Fitting a minibinder to RhuM

The site on RhuM poses two chemical problems at once. Its strands expose backbone groups that need hydrogen-bonding partners, while its helices present nonpolar and aromatic side chains that need covering. An 81-residue minibinder has to do both amid charged neighbours. All structures and effects described here are computed, and none has been confirmed by experiment.

Target sequence: MNKMKKNKIIIYQSSSGAIELRGDVKNETIWATQAQIAEAFDVNVRTINEHIKNIFKTDELLEKATIRKFRIVQSEGNRKIERDINHYNLDMILSVGYRVNSKKATLSLI

Starting binder: QPLRLILTIDTDDEEEIKRLLKKLAKKIVRFFRRHFGGGGGPAVNPFVQLLLQLALDYLSEDDDDDKEYKEFFKKILKKNQ

This is the structural model for those sequences.
Amino acid sequence: MNKMKKNKIIIYQSSSGAIELRGDVKNETIWATQAQIAEAFDVNVRTINEHIKNIFKTDELLEKATIRKFRIVQSEGNRKIERDINHYNLDMILSVGYRVNSKKATLSLI
Amino acid sequence: QPLRLILTIDTDDEEEIKRLLKKLAKKIVRFFRRHFGGGGGPAVNPFVQLLLQLALDYLSEDDDDDKEYKEFFKKILKKNQ
């Protein structure tokens, strides 16, 4: 019995780089890993992780509403390995971006 | 050097995709209204620029809130170009 699933990539890309995120029609959001968020904002993954921890600690966002695990298939040598990786929704992406951009904005105004 | 965004979406239905993009745009607008509405404007990281441009592309001229945010974000984008 077929349950139809369709994937469509909507592309805004250049020849040198693109960040590929998972869109989610049902939950009306996008999902990104910490590594993808770090790449998007050009900061260290540790910095992203610290911002995420603080956002949850201050109850700005709720963890259950913000994190979802998706299974990612990776090739290692001749084998394929499946890993469940934490993904963060649009609210977290924006909240982290605000914190990074606020620091850059302050430096730029000086 | 602009950063680009690819979305992998679990449908090929154009109406569902347009609906998702509009919902994302509204969420982005509401976030910026809440955090940046007092003036000054944010430093514009290339990924933030991409998110703002996506929001501008899908905001409706029929919604008064959307129109106000379009003008606000256009100023932010011009200031950082």

The starting binder lays its first strand along the target's strands and rests two helices on the adjoining surface. Each mutant carries one replacement in the binder and is compared with the baseline, the best design so far.

The first mutant has glutamine in place of Thr11, a loop residue that makes a backbone hydrogen bond with target Lys6 and touches Val25. Predicted binding holds, and the baseline stays. Gln11 still touches Val25, while its backbone bonds with target Lys5 and Asn7, so one set of loop contacts seems to stand in for another.

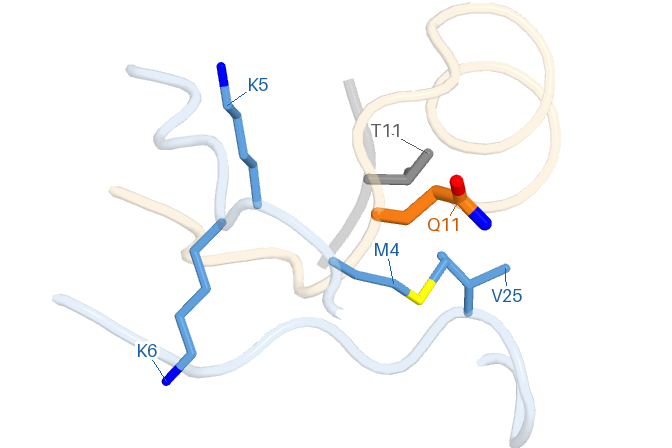
Glutamine (orange) in place of binder Thr11 (gray), with target Lys5, Lys6 and Val25 (blue). In every panel, a dashed line is a polar contact in that particular model; the description keeps to bonds found in a majority of the models.

Isoleucine goes in place of Leu5, a strand residue that pairs with the backbone of target Tyr12 and rests on Leu21. Should this be adopted, the target is expected to be held about as tightly, so leucine stays. Ile5 keeps Leu21 and now both pairs with and touches target Ile11. The strand pairing slides by about one residue, apparently at little cost.

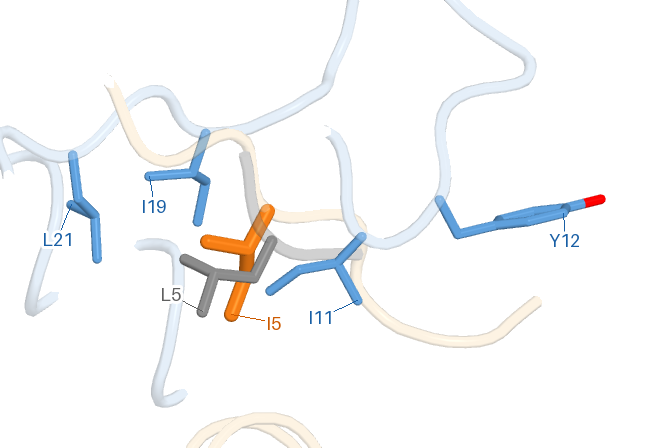
Isoleucine in place of binder Leu5, with target Ile11, Tyr12 and Leu21.

Alanine in place of Asp12 removes a loop carboxylate lying against target Lys6. Adding it should make little difference to predicted binding, and it is set aside. Ala12 only grazes target Lys5 and Asn7, which suggests that the acid contributes little.

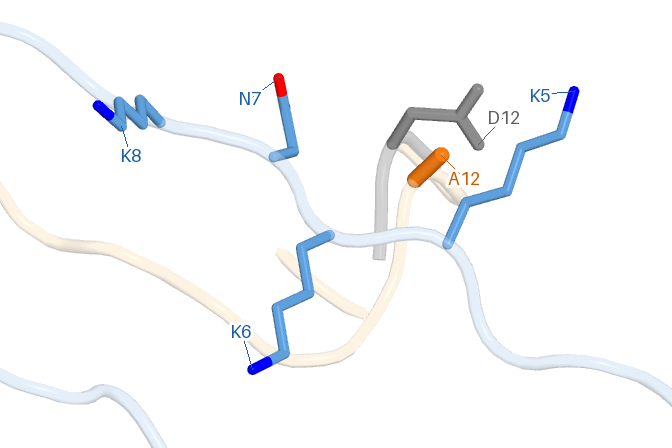
Alanine in place of binder Asp12, with target Lys5, Lys6 and Asn7.

On the second helix, methionine goes in place of Leu54, which leans on target Tyr12. This leaves modelled binding essentially unchanged and is not kept. Met54 rests on target Ile11 instead, plausibly an even exchange of nonpolar contacts.

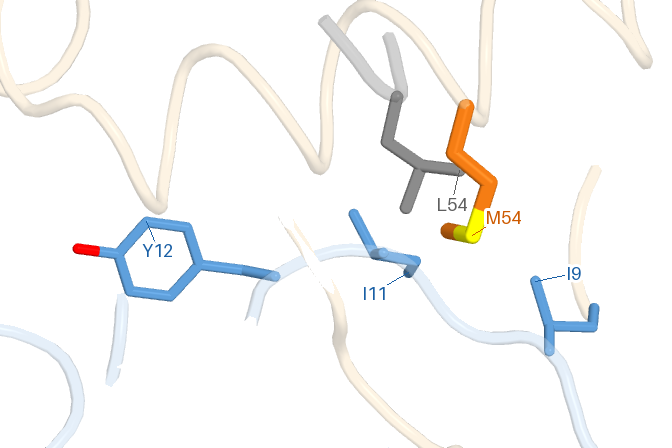
Methionine in place of binder Leu54, with target Ile11 and Tyr12.

Tyrosine goes in place of Leu24, where the first helix meets target Thr29, Ile30 and Leu90. Carrying it, the binder is impaired in predicted binding, so leucine stays. Tyr24 keeps all three partners and adds a hydrogen bond to the Thr29 backbone. Nearby, binder Lys27 trades its bond to the target Glu28 backbone for a salt bridge with Asp91. The larger, more polar ring may fit this patch poorly despite the extra bond.

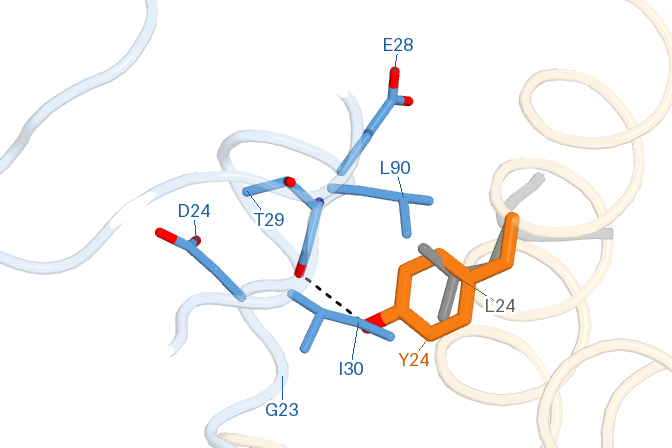
Tyrosine in place of binder Leu24, with target Thr29, Ile30 and Leu90.

Leucine goes in place of Ile9, a strand residue that pairs with target Lys8 and touches Ile10. According to the prediction, this mutant binds much like the baseline, which stands. Leu9 pairs with target Asn7 and touches Gly23. Either branching pattern seems acceptable here.

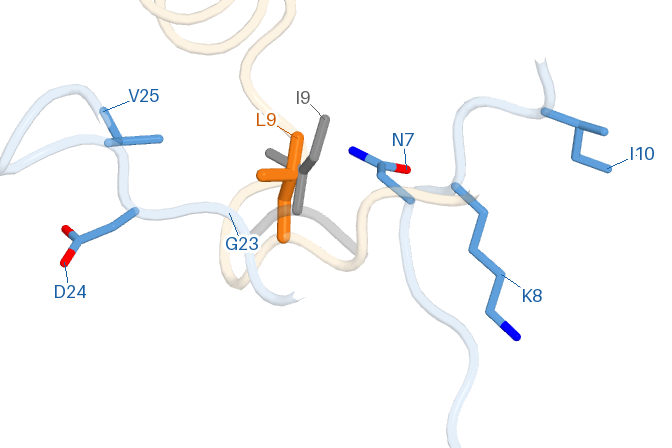
Leucine in place of binder Ile9, with target Asn7, Lys8, Ile10 and Gly23.

Next comes glutamine in place of Asp10, whose negative charge in the loop sits near that of target Asp24. Computed binding holds, and aspartate stays. Gln10 merely brushes target Lys5, Arg22 and Gly23. Any repulsion relieved is probably small.

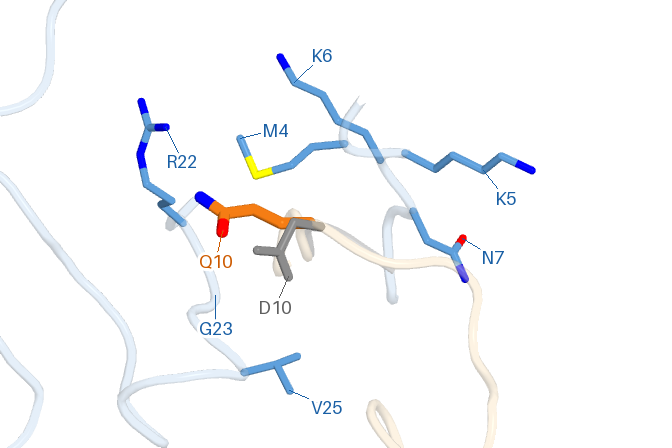
Glutamine in place of binder Asp10, with target Lys5, Arg22 and Gly23.

Histidine in place of Asp10 also removes the acid near target Asp24. With it, the target is expected to be held equally tightly, and the baseline stands. His10 makes only glancing contact with target Met4, Lys6 and Arg22. Both replacements suggest a peripheral position.

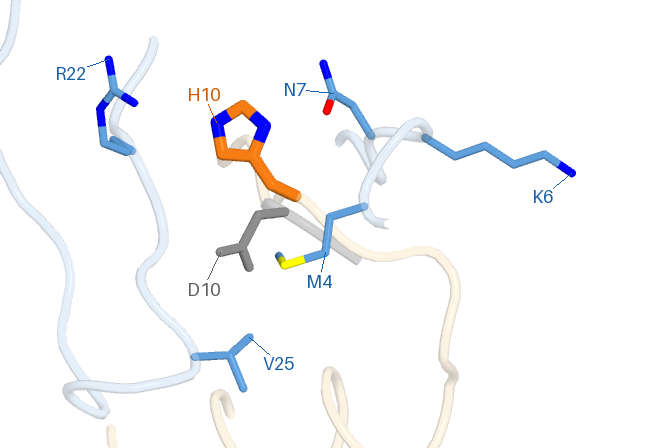
Histidine in place of binder Asp10, with target Met4, Lys6 and Arg22.

Glycine goes in place of Arg4, a strand residue that lies across target Gln13, Ser14 and Ala18 and pairs with Ile19. Adding it should make predicted binding tighter, and this mutant becomes the baseline. Gly4 pairs with both target Gly17 and Ile19, and the backbone of binder Pro2 bonds to Ser14. Removing the long side chain probably lets the backbones approach more closely. The strand pairing also slides, but similar shifts appear in neutral mutants and cannot alone explain the gain.

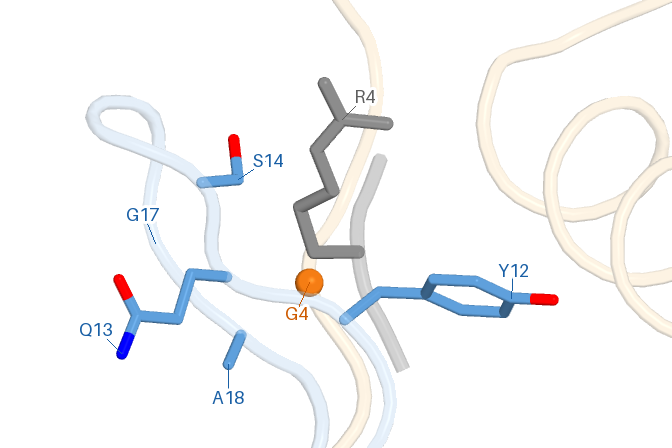
Glycine in place of binder Arg4, with target Gln13, Ser14, Gly17 and Ala18.

With Gly4 carried forward, glutamate goes in place of Leu54, which now makes a backbone-mediated hydrogen bond with target Tyr12. This leaves predicted binding about the same and is not kept. Glu54 lies against Tyr12. Since methionine is also tolerated, the position may be exposed enough to accept varied side chains.

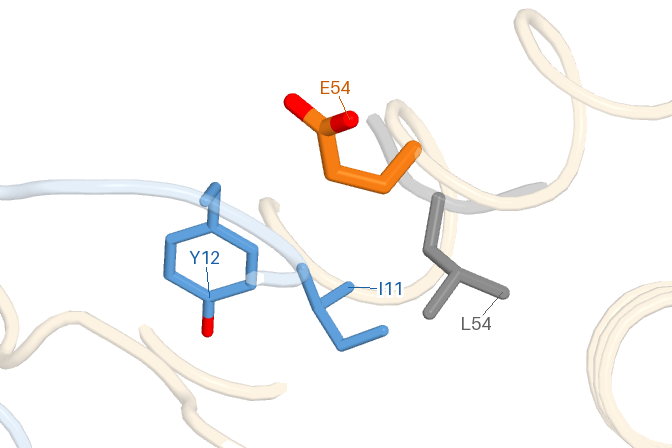
Glutamate in place of binder Leu54, with target Ile11 and Tyr12.

Isoleucine in place of Leu5 returns on this baseline, where the leucine pairs with target Ile11 and Tyr12 and touches Ile11. Carrying it, the binder is practically unchanged in modelled binding, so leucine stays. Ile5 reproduces all these contacts, which likely explains the tie.

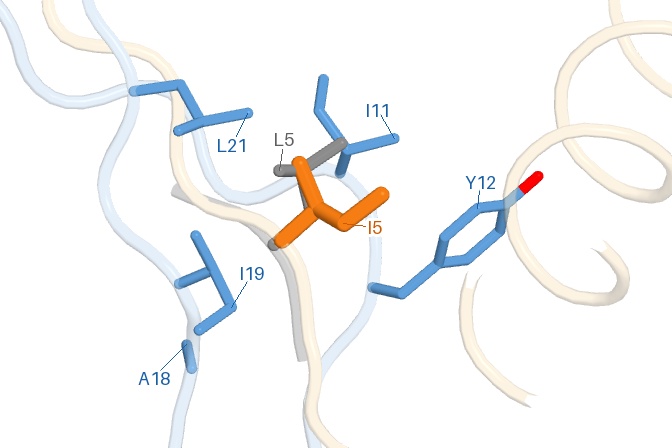
Isoleucine in place of Leu5 in the Gly4 binder, with target Ile11 and Tyr12.

Isoleucine goes in place of Pro2, whose backbone bonds to target Ser14. According to the prediction, this mutant binds worse than the baseline, and it is dropped. Ile2 keeps that bond and adds contact with target Tyr12, but binder Ile9 loses target Asn7 and Gly23. The local contacts do not explain the decline, though proline's rigidity may help position the strand.

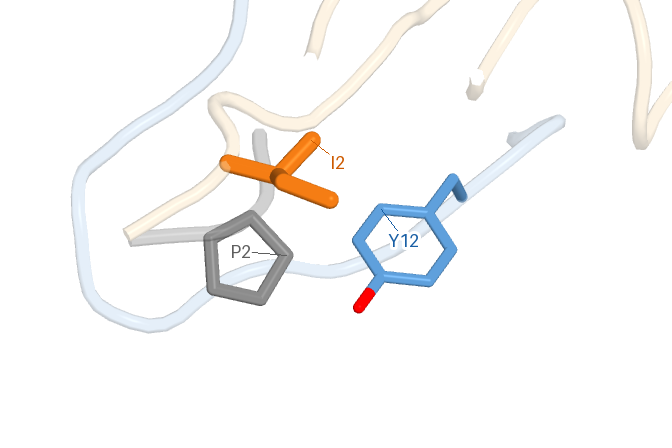
Isoleucine in place of binder Pro2, with target Tyr12.

Serine goes in place of Thr8, which touches target Lys6 and pairs with Leu21 and Gly23. Predicted binding worsens, and threonine stays. Ser8 keeps the pairing but touches target Glu20 instead of Lys6, and binder Ile9 again loses Asn7 and Gly23. Threonine's branched side chain favors an extended backbone and may steady this end of the strand.

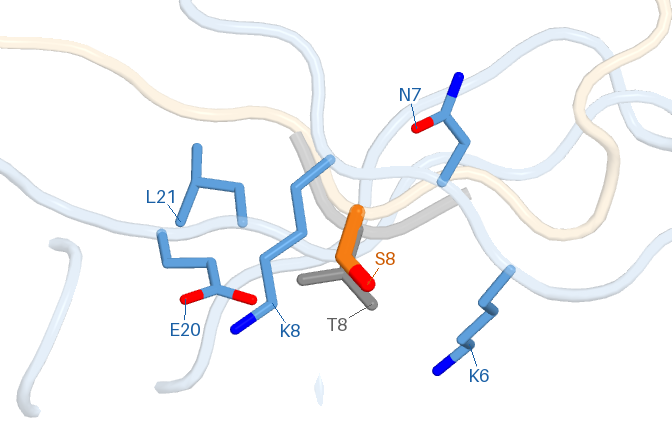
Serine in place of binder Thr8, with target Lys6, Glu20 and Leu21.

Glutamate goes in place of Asp57, which hydrogen bonds to target Tyr12 from the second helix. Should it be adopted, the target is expected to be held more weakly, so aspartate stays. Glu57 finds no lasting partner on the target. The charge is the same, so the extra methylene probably misplaces the carboxylate.

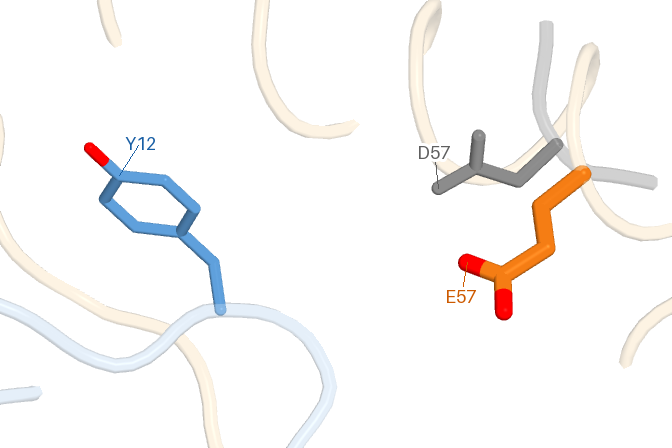
Glutamate in place of binder Asp57, with target Tyr12.

Histidine goes in place of Asn45, a loop residue resting on target Phe41. Adding it should make predicted binding tighter, and this mutant becomes the baseline. His45 keeps that contact, hydrogen bonds to the Phe41 backbone and reaches target Asn101. Its ring offers both a flat face and polar nitrogens, which seems to suit this mixed surface.

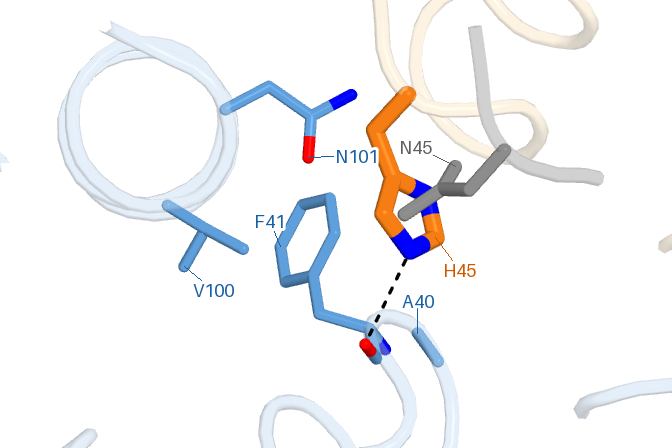
Histidine in place of binder Asn45, with target Phe41 and Asn101.

With Gly4 and His45 carried forward, isoleucine again goes in place of Leu5, which now touches target Leu21 as well as Ile11 and pairs with Ile11 and Tyr12. The replacement weakens predicted binding and is not kept. Ile5 retains the pairing and Ile11 but loses Leu21, and binder His35 loses a hydrogen bond to target Glu60. Neither earlier isoleucine mutant gives up a Leu21 contact at this position, so leucine's reach may matter in this setting.

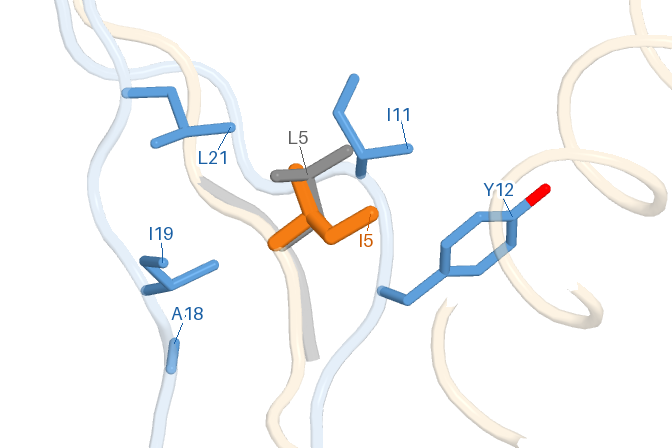
Isoleucine in place of Leu5 in the Gly4 and His45 binder, with target Ile11, Tyr12 and Leu21.

The best design overall has glycine in place of Arg4 and histidine in place of Asn45. It is predicted to bind far better than the starting binder, and its interface is modelled with confidence.

Final binder: QPLGLILTIDTDDEEEIKRLLKKLAKKIVRFFRRHFGGGGGPAVHPFVQLLLQLALDYLSEDDDDDKEYKEFFKKILKKNQ

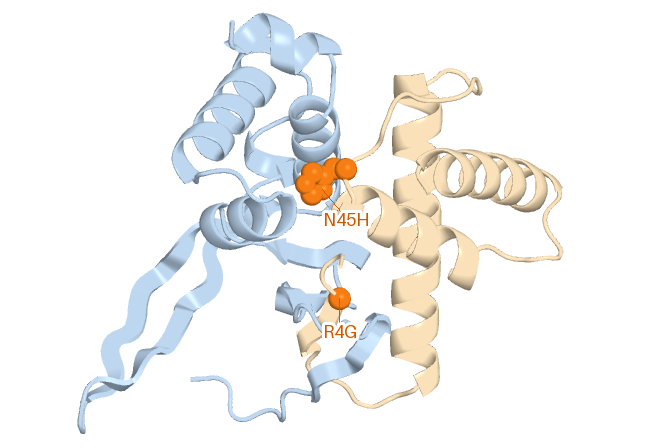
The whole final complex, with the target pale blue, the binder pale orange and the changed positions, Gly4 and His45, as orange spheres.

The predictions favor a binder whose strand, positions 4 to 9, pairs on both edges, with target Asn7 to Tyr12 on one side and Gly17 to Gly23 on the other. They favor proline just before it at 2, glycine over arginine at 4, leucine at 5 to reach target Ile11 and Leu21, and threonine at 8.

Beyond the strand, they favor leucine at 24 against target Ile30 and Leu90, histidine at 45 beside Phe41 and Asn101, and the short acid at 57 for Tyr12. Binder Phe31, Phe36 and Phe47 cover target Leu94, Tyr98 and Phe41, though no replacement tests them. Positions 9 to 12 and 54 tolerate the replacements tried without gaining from them. The ones to avoid are isoleucine at 2, serine at 8, tyrosine at 24, glutamate at 57 and, in the final design, isoleucine at 5.